Mutating an antibody Fv against a heme-binding protein

The target is a heme-binding protein, or possibly one domain of it: MENPEMLVLVQKMYDAIEQLIPVYMEMHADECISHGNLAVCIIDDRGVVHGKMFGTNQARLRQSYKVAWTKASQVWLTGVKTGAYERMVFNKEVDENANGIDAPDLIGWEGGQPLTLKDGTILSVGFSGFRGTTDLEIMVKALAAAEQR

The starting Fv, with each chain numbered sequentially, is: VH: QVQLVESGGGVVRPGRSLRLSCAASGFTLSDYSMNWVRQAPGKGLEWVAYISYDGNGTYYRDSVKGRFTISRDDSKNTLYLQMNSLRTEDTAVYYCARGHAYDDNSYSYNGSLDVWGLGTTVTVSS VL: DIVMTQSPLSLSVTPGEPASISCRSSQSLLNFLGESLLDWYLQKPGHSPQLLIYLASNRDSGVPDRFSGSGSGTEYTLKISRVEAEDVGVYYCMQRLRRQLTFGQGTKLEIK

Predicted structure:
């Protein structure tokens, strides 16, 4: 995918995320964790890093973006969801240093995942601020919305 | 009042099974990760098993892997430990412990064992 | 596995005197955010363990401020500024950098 088309897709994903946030904020646990402060990091197939923070607490958002980046960059290196990768390491299916990731950089918090576009392009994505299942779901829905015309 | 109460301990012979229960009150179990921790007589604390808040992540210490199964029934607000093929070295007081539990957020205090049960005794002897 | 080593393993203290307990890990307990994933627990005689200190230095709710934790990386210390009779029990450090939690051997605190 060409760089201008990727920028348009990513902006559509941000717009979809912004529309989905109020829906998830109705869930008590997701509201309690986030207080509306969320971050996304997307690494595209050319290694371009895209990111956005949502909310008003800048100190919290700075930390949330560090988490989103750590999730996305681990997915970039491993091709595997962050929770699944930690389980593989724990179960000795993968050496914990196999992909240039070692303590303290290993993250097992769910919310990092590969996402495949309609044209076969793969994005490495990290979302932070909600529960892990919500962090995964919001990105799947955002991509689906962004790919619709 | 936040509380965890274990039950199901007892005296059994090696090779038998027991099922431990941990009843939670004063909080919603499905908001938290949970652990089992054991303490052999006169010994220190030893982690046994972990289950995530959504039930999809489970981890076991190597010495119990394949023999023990951690599970949760959130509709009953209850945590379980199914212990099969028990060995004499499994003899211990078993505690359930609540992890402070939003494993997928940036709050760094997640995972401390902030509430512990009263313990239930498992004795495995011939 | 991350090995946690406590010293001393037992300690006898006159009431009102300070106490200090060391905990060393076989590897750094820092996460990617720079936090030390080390907690301290107290098990009073006949009771289950209770959380005292989380992330090396933060007291849990209701823990008296005579308890303090310090340290980073591989070396950690729990201090009691003035020991009281209710402080008797076994103190454990625990790492939670990995999901396989590991505890120190315990330090038994007694009153003279």
């Amino acid at each position: 995918m060409e760089n201008p088309e990727m920028l348009v897709l990513v902006q559509k994903m941000y717009d979809a995320i912004e529309q989905l946030i109020p829906v998830y904020m109705e869930m008590h646990a997701d509201e309690c964790i986030s207080h509306g402060n969320l971050a996304v990091c997307i690494i595209d197939d050319r290694g371009v890093v895209h990111g956005k923070m949502f909310g008003t607490n800048q100190a919290r958002l700075r930390q949330s973006y560090k988490v989103a980046w750590t999730k996305a960059s681990q997915v970039w290196l491993t091709g595997v969801k962050t929770g699944a990768y930690e389980r593989m390491v724990f179960n000795k299916e993968v050496d914990e240093n196999a992909n240039g990731i070692d303590a303290p950089d290993l993250i097992g918090w769910e919310g990092g995942q590969p996402l495949t576009l309609k044209d076969g392009t793969i994005l490495s994505v990290g979302f932070s601020g909600f529960r892990g299942t919500t962090d995964l779901e919001i990105m799947v829905k955002a991509l689906a919305a962004a790919e619709q015309r | 009042q936040v509380q965890l109460v274990e039950s199901g301990g007892g005296v059994v012979r090696p090779g038998r099974s027991l099922r431990l229960s941990c009843a939670a009150s004063g909080f919603t179990l499905s908001d938290y990760s949970m652990n089992w921790v054991r303490q052999a007589p006169g010994k220190g604390l030893e982690w046994v098993a972990y289950i995530s808040y959504d039930g999809n992540g489970t981890y076991y210490r190597d010495s119990v892997k394949g023999r023990f199964t951690i599970s949760r029934d959130d509709s009953k607000n209850t945590l379980y430990l199914q212990m099969n093929s028990l060995r004499t070295e499994d003899t211990a007081v078993y505690y359930c412990a609540r992890g402070h539990a939003y494993d997928d957020n940036s709050y760094s205090y997640n995972g401390s064992l902030d509430v512990w049960g009263l313990g239930t005794t498992v004795t495995v002897s011939s | 596995d991350i090995v946690m080593t406590q010293s001393p393993l037992s300690l006898s203290v006159t009431p009102g005197e300070p106490a200090s307990i060391s905990c060393r890990s076989s590897q750094s307990l820092l996460n990617f955010l720079g936090e030390s994933l080390l907690d301290w627990y107290l098990q009073k005689p006949g009771h289950s363990p209770q959380l005292l200190i989380y992330l090396a230095s933060n007291r849990d709710s209701g823990v008296p401020d005579r308890f303090s934790g310090s340290g980073s990386g591989t070396e950690y210390t729990l201090k009691i500024s003035r020991v009281e009779a209710e402080d008797v029990g076994v103190y454990y450090c625990m790492q939670r950098l990995r999901r396989q939690l590991t505890f120190g051997q315990g330090t038994k605190l007694e009153i003279k």

All structures and changes in binding described here come from computation, not experiment.

The first candidate mutates heavy tyrosine 102 to methionine, aspartate 104 to glycine and serine 106 to methionine, and light phenylalanine 32 to tyrosine. The predicted effect is strongly negative. Light Phe32 lies against target Val67, Thr70, Ile107 and Trp109; tyrosine gains a backbone hydrogen bond to target Lys66 but loses Val67 and Trp109. Heavy Met102 only grazes target Ile33, where the original ring packed. Reduced nonpolar contact may explain the decline.

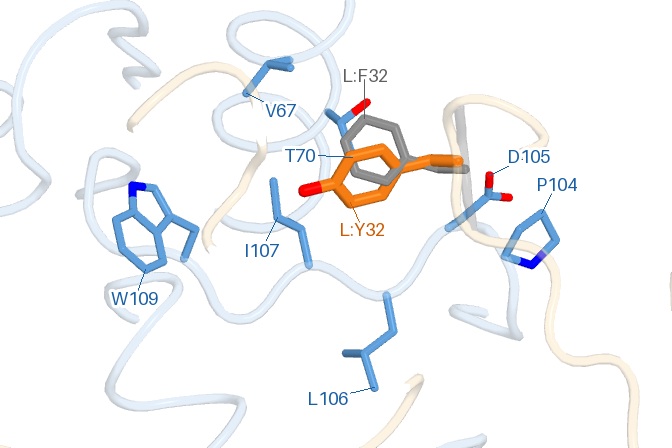
Light phenylalanine 32 (gray) to tyrosine (orange), with target residues including Val67, Thr70, Ile107 and Trp109 in blue. In every panel, a dashed line is a polar contact in that particular model; the text counts only contacts that most of the models share.

The next candidate changes heavy tyrosines 59 and 102 to phenylalanine and light phenylalanine 32 to glycine, with a strongly negative predicted effect. Without its hydroxyl, heavy residue 59 cannot hydrogen bond to target Glu86, and heavy Phe102 leaves target Ile33. Light Gly32 has no side chain to cover the patch around target Val67. The binder shifts, gaining hydrogen bonds to target Gly132 and Thr133 that apparently cannot compensate.

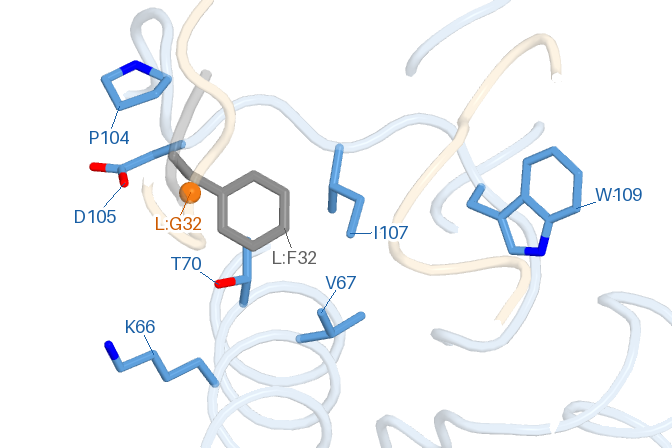
Light phenylalanine 32 to glycine, beside target Val67, Thr70, Pro104 and Trp109.

Heavy serine 106 to threonine comes next, with light leucine 33 to valine and leucine 97 to methionine. Against the starting design, the predicted effect is negative. The shorter light Val33 gives up packing against target Gln63 and Lys66, and neighboring Phe32 loses target Thr70 and Ile107. These losses seem to outweigh gains such as light Met97 reaching target Pro104.

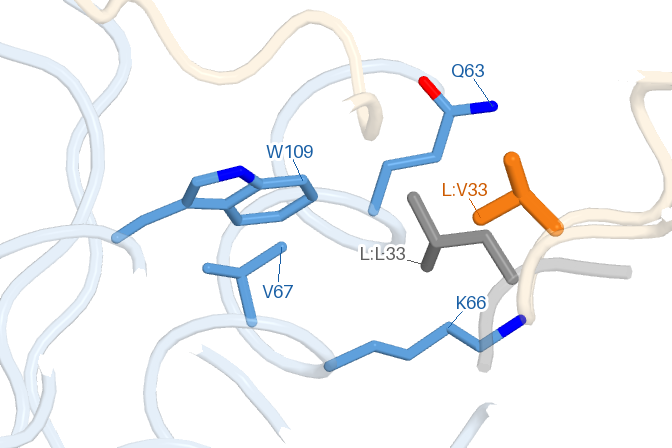
Light leucine 33 to valine, near target Gln63, Lys66 and Val67.

Another candidate combines heavy tyrosine 102 to lysine and serine 106 to valine with light phenylalanine 32 to isoleucine and glutamine 100 to proline. Its predicted effect is negative. Light Ile32 retains target Val67 and Thr70 but trades Ile107 and Trp109 for packing against Pro104 and Asp105. Light Pro100 still meets target Phe90, whereas heavy Lys102 merely brushes target Ile33. Losing the aromatic rings may be the cost.

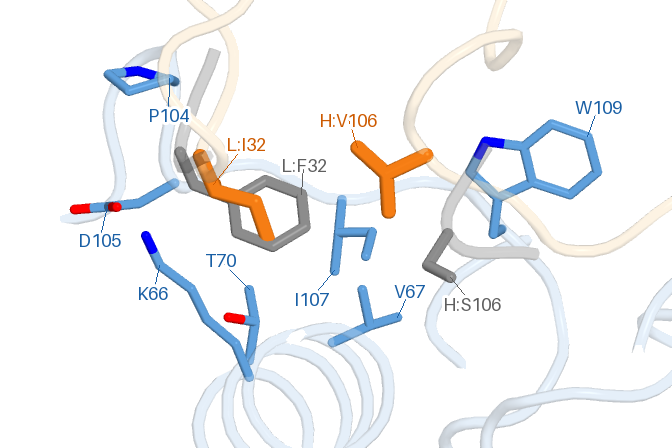
Light phenylalanine 32 to isoleucine and heavy serine 106 to valine, with target Val67, Thr70, Pro104 and Trp109.

For heavy alanine 101 to leucine, together with light phenylalanine 32 to valine and arginine 98 to lysine, the predicted effect is positive. Heavy Leu101 reaches target Ala29 and Ile33, a nonpolar helical surface that alanine left uncovered. Light Val32 packs less widely than phenylalanine but keeps target Thr70 and forms a backbone hydrogen bond to Lys66. Light Lys98 preserves the salt bridge to target Glu96. The binder also shifts, giving heavy Tyr53 and Asp54 new hydrogen bonds to target Thr133. No single mutation can be credited, and all three carry forward in the best design so far.

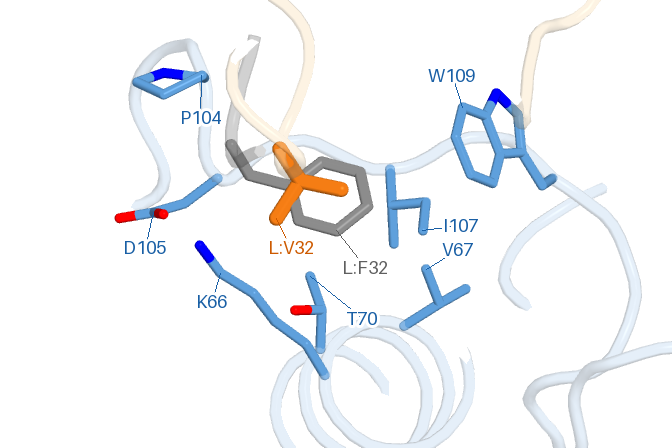
Light phenylalanine 32 to valine, beside target Lys66, Val67 and Thr70.

Built on that design, the next candidate mutates heavy tyrosine 59 to glutamate, tyrosine 102 to glutamine, asparagine 105 to histidine and tyrosine 109 to leucine. A large negative effect is predicted. The binder moves and forms new salt bridges, including one from heavy Glu59 to target Arg87. However, heavy residues 59 and 109 both leave target Glu86, and heavy Leu101 loses target Ile33. Exposed charge pairs may be poor compensation for lost packing.

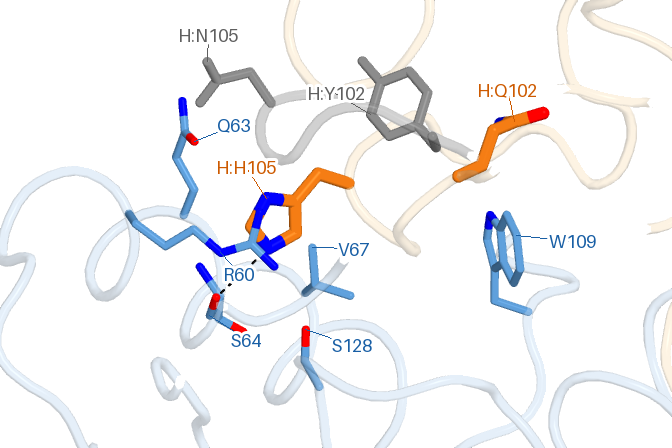
Heavy asparagine 105 to histidine and tyrosine 102 to glutamine near target Arg60, Ser64 and Trp109, with the old binder overlaid on the new pose.

Mutating heavy tyrosine 102 to isoleucine, aspartate 104 to glutamine and tyrosine 109 to lysine has an essentially neutral predicted effect. Heavy Lys109 stays against target Trp109 but loses the tyrosine's contacts with target Glu86 and Gly108, while heavy Gln104 picks up target His35. Gains and losses may cancel, and the mutations are not kept.

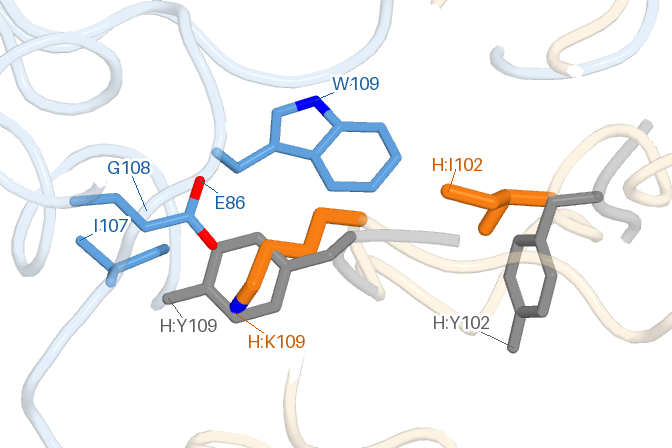
Heavy tyrosine 109 to lysine and tyrosine 102 to isoleucine, with target Glu86, Gly108 and Trp109.

The following candidate carries heavy leucine 101 to threonine, tyrosine 107 to isoleucine and serine 108 to methionine, plus light asparagine 31 to leucine. Here the predicted effect is strongly negative. Heavy Thr101, shorter and more polar, abandons target Ala29 and Ile33. Heavy Tyr107 hydrogen bonds to target Arg60 and Ser64 and rests against Val67 and Trp109; isoleucine meets target Gly129 instead. Weakening both sites together probably matters.

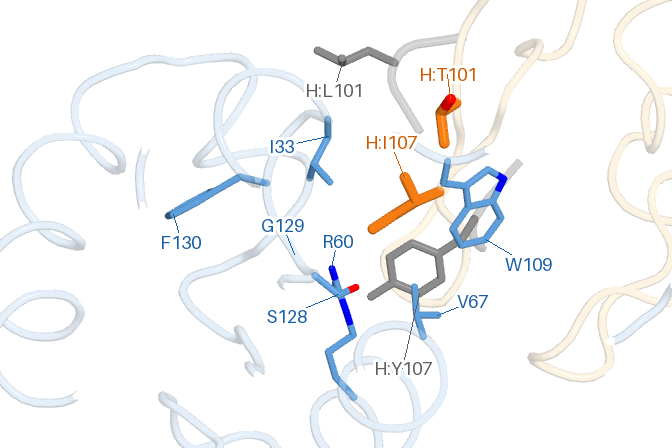
Heavy tyrosine 107 to isoleucine and leucine 101 to threonine, with target Ile33, Arg60, Trp109 and Gly129.

Next come heavy serine 30 to arginine, aspartate 31 to lysine and tyrosine 59 to arginine, with light leucine 33 to tyrosine. The predicted effect is large and negative. The antibody docks differently: heavy Arg30 and Lys31 pair with target Glu96 and Glu86, while heavy Arg59 has no stable partner. The added positive charge may draw the first heavy loop toward these acids at the expense of the earlier fit.

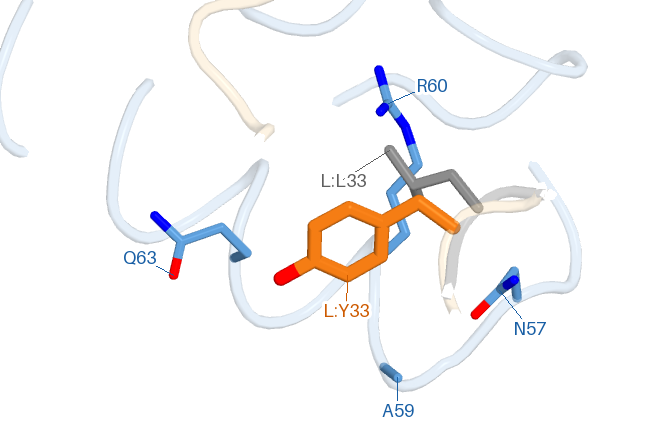
Light leucine 33 to tyrosine near target Ala59, Arg60 and Gln63, with the old binder overlaid on the new pose.

A candidate with heavy tyrosine 53 to serine and tyrosine 59 to histidine, and light leucine 33 to isoleucine and arginine 99 to lysine, has a strongly negative predicted effect. The complex cannot be modelled reliably, so its new contacts are unknown. The replaced residues engage separate target patches around Thr133, Phe90 and Lys66, and disturbing them together plausibly leaves too little to anchor the antibody.

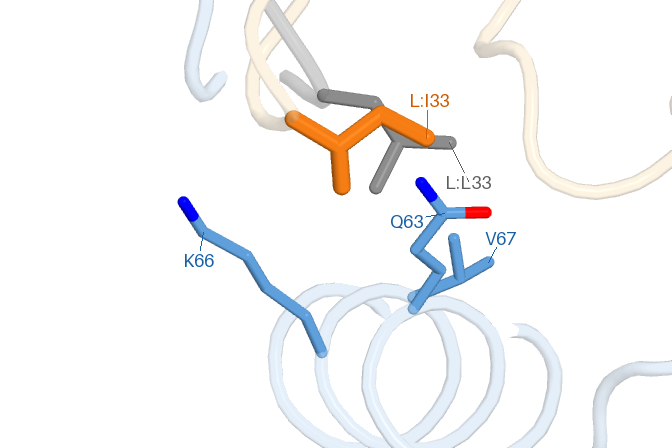
Light leucine 33 to isoleucine, with target Gln63, Lys66 and Val67.

Heavy leucine 101, aspartate 104 and tyrosine 107 are each mutated to proline, alongside light leucine 30 to isoleucine. The effect is predicted to be negative. Heavy Pro101 loses target Ala29 and Ile33. Heavy Pro107 touches target Val67 and Ile107 but cannot reproduce the tyrosine's hydrogen bonds. Proline restricts the backbone, so adding several may also constrain this loop unfavorably.

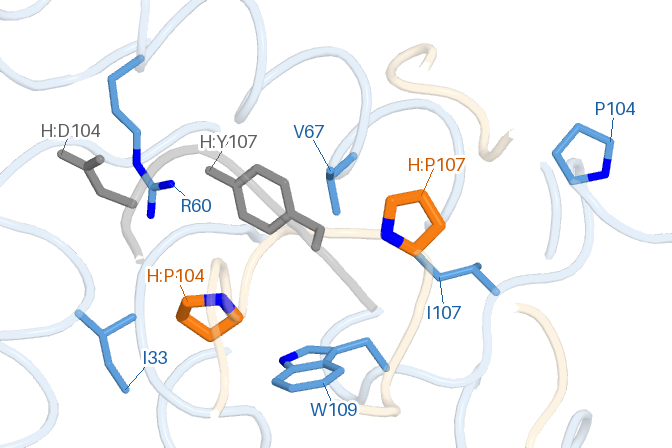
Heavy tyrosine 107 and aspartate 104 to proline near target Arg60, Val67 and Ile107, with the old binder overlaid on the new pose.

When heavy aspartate 31 goes to leucine, tyrosine 53 to phenylalanine and tyrosine 102 to valine, the predicted effect is strongly negative. Heavy Phe53, lacking the hydroxyl, loses the hydrogen bonds to target Thr133, and heavy Asp54 lets go of it too. Heavy residues 31 and 101 both leave target Ala29. Although heavy Val102 reaches target Arg131, this side of the interface appears to loosen.

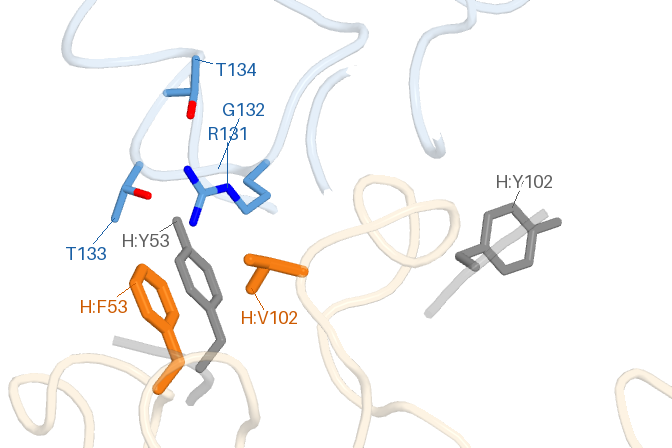
Heavy tyrosine 53 to phenylalanine and tyrosine 102 to valine, beside target Arg131 and Thr133.

The next candidate joins heavy serine 108 to tyrosine and asparagine 110 to valine with light lysine 98 to arginine, for a negative predicted effect. Heavy Tyr108 gains packing against target Trp109, and light Arg98 keeps the bridge to target Glu96. Elsewhere, contacts with target Thr70, Glu86 and Phe90 are lost, suggesting that the added bulk unsettles other residues.

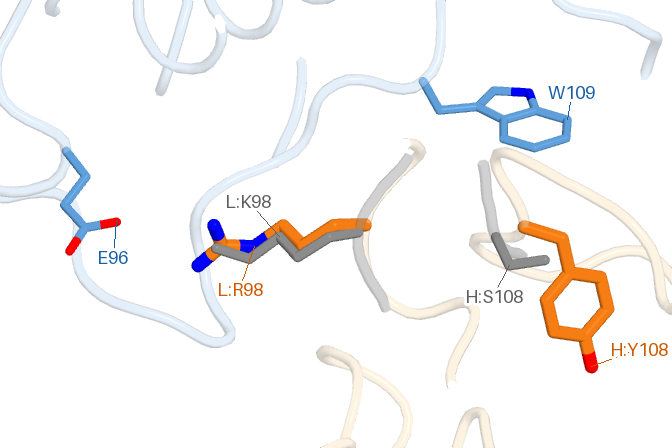
Heavy serine 108 to tyrosine and light lysine 98 to arginine, with target Glu96 and Trp109.

Heavy tyrosine 102 to serine, aspartate 104 to asparagine and tyrosine 107 to phenylalanine are tried with light leucine 30 to glutamate. Their combined predicted effect is negative. Heavy Phe107 settles against target Val67, Thr70 and Ile107 but has no hydroxyl for Arg60 and Ser64. Those missing hydrogen bonds may contribute, since the other mutated positions hardly contact the target.

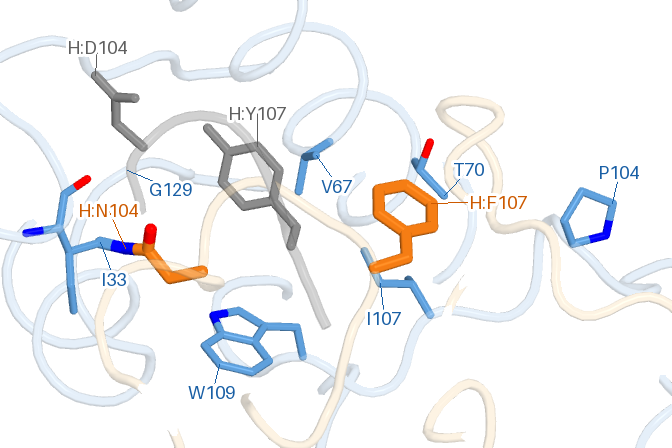
Heavy tyrosine 107 to phenylalanine and aspartate 104 to asparagine near target Val67, Thr70 and Ile107, with the old binder overlaid on the new pose.

Another candidate takes heavy tyrosine 107 to proline and serine 108 to leucine, and light leucine 30 to valine and glutamine 100 to proline. The predicted effect is roughly neutral, and the best design so far stands. Heavy Pro107 only skims target Trp109, but heavy Leu108 now packs against target Ile107, and light Pro100 retains target Phe90. The tyrosine's hydrogen bonds thus seem dispensable in this combination, perhaps offset by the leucine.

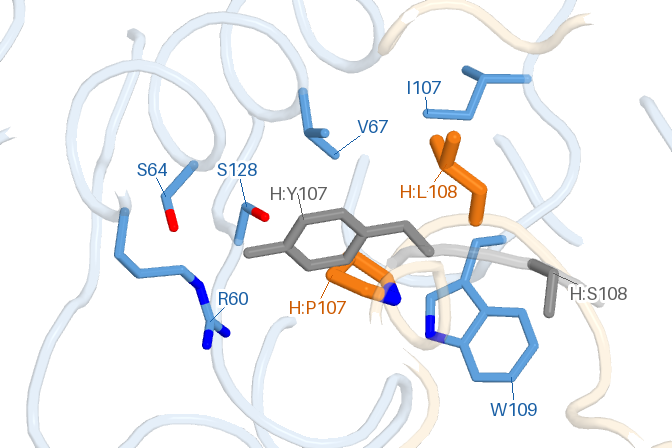
Heavy tyrosine 107 to proline and serine 108 to leucine, with target Arg60, Ser64, Ile107 and Trp109.

Heavy asparagine 56 to aspartate and tyrosine 109 to alanine come with light leucine 30 to glutamate and arginine 99 to phenylalanine. The predicted effect is positive, making this the best design so far. Light Phe99 lies against target Glu86 without arginine's salt bridge or its packing against target Phe90. Heavy Ala109 just brushes target Gly108 and Trp109, and heavy Tyr59 loses its hydrogen bond to target Glu86. The new acidic residues make little or no contact. These changes, mostly losses, do not explain the improvement.

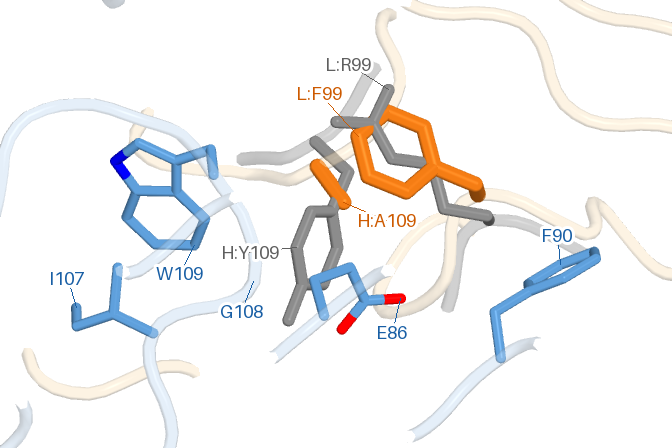
Heavy tyrosine 109 to alanine and light arginine 99 to phenylalanine, with target Glu86, Phe90, Gly108 and Trp109.

From there, a candidate mutates heavy tyrosine 59 to phenylalanine and leucine 101 to arginine, and light glutamate 30 to threonine and phenylalanine 99 to tyrosine. Its predicted effect is strongly negative. No dependable placement of the antibody emerges. Arginine may suit the nonpolar surface at target Ile33 poorly, or altered rings may disturb packing around target Glu86 and Phe90, but the cause remains uncertain.

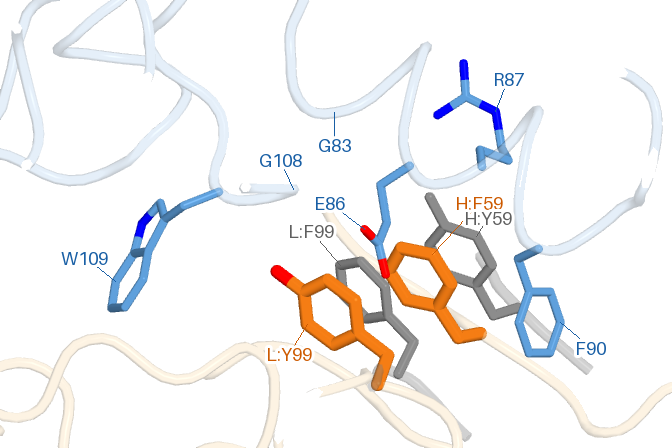
Heavy tyrosine 59 to phenylalanine and light phenylalanine 99 to tyrosine, with target Glu86, Arg87 and Phe90.

The best design overall carries heavy Asp56, Leu101 and Ala109 with light Glu30, Val32, Lys98 and Phe99. Relative to the start, the predicted effect is strongly positive, and the interface is modelled with confidence. Its sequence is: VH: QVQLVESGGGVVRPGRSLRLSCAASGFTLSDYSMNWVRQAPGKGLEWVAYISYDGDGTYYRDSVKGRFTISRDDSKNTLYLQMNSLRTEDTAVYYCARGHLYDDNSYSANGSLDVWGLGTTVTVSS VL: DIVMTQSPLSLSVTPGEPASISCRSSQSLENVLGESLLDWYLQKPGHSPQLLIYLASNRDSGVPDRFSGSGSGTEYTLKISRVEAEDVGVYYCMQRLKFQLTFGQGTKLEIK

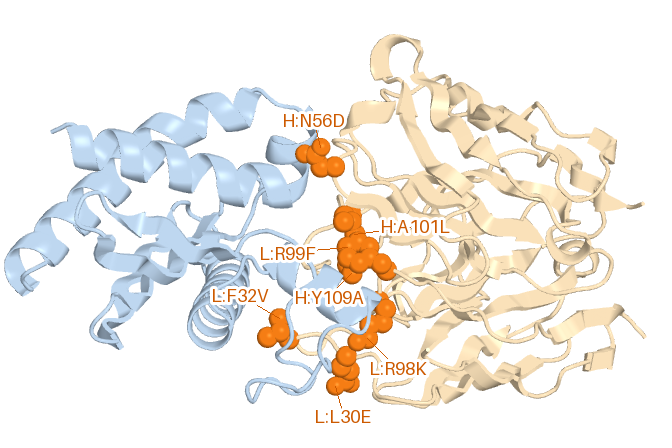
The final complex, with the target pale blue, the binder pale orange and side chains that differ from the start as orange spheres.

Against this target, the predictions favor tyrosines at heavy 53 and 59. Heavy Tyr53 packs against target Arg131 and, with heavy Asp54, hydrogen bonds to target Thr133. Heavy Tyr59 covers target Arg87 and joins heavy Trp47 and light Gln100 around target Phe90. Every candidate replacing either tyrosine fares much worse, though always with other mutations present.

On the light chain, the predictions favor a compact valine at 32 and leucine at 33 along the target helix from Gln63 to Thr70, and a positive charge at 98 facing target Glu96. Target Glu86 needs no salt bridge, as light Phe99 accompanied by a small heavy Ala109 shows. Heavy 107 is well served by a tyrosine bonding to target Arg60 and Ser64, although one proline combination is tolerated. Heavy 101 appears to prefer leucine, even though its contact with target Ile33 ends up faint.

The predictions disfavor removing the side chain at light 32, putting polar or charged residues at heavy 101, filling that loop with prolines, and adding positive charges at heavy 30, 31 and 59 together. Because the mutations come in groups, each of these preferences remains an inference.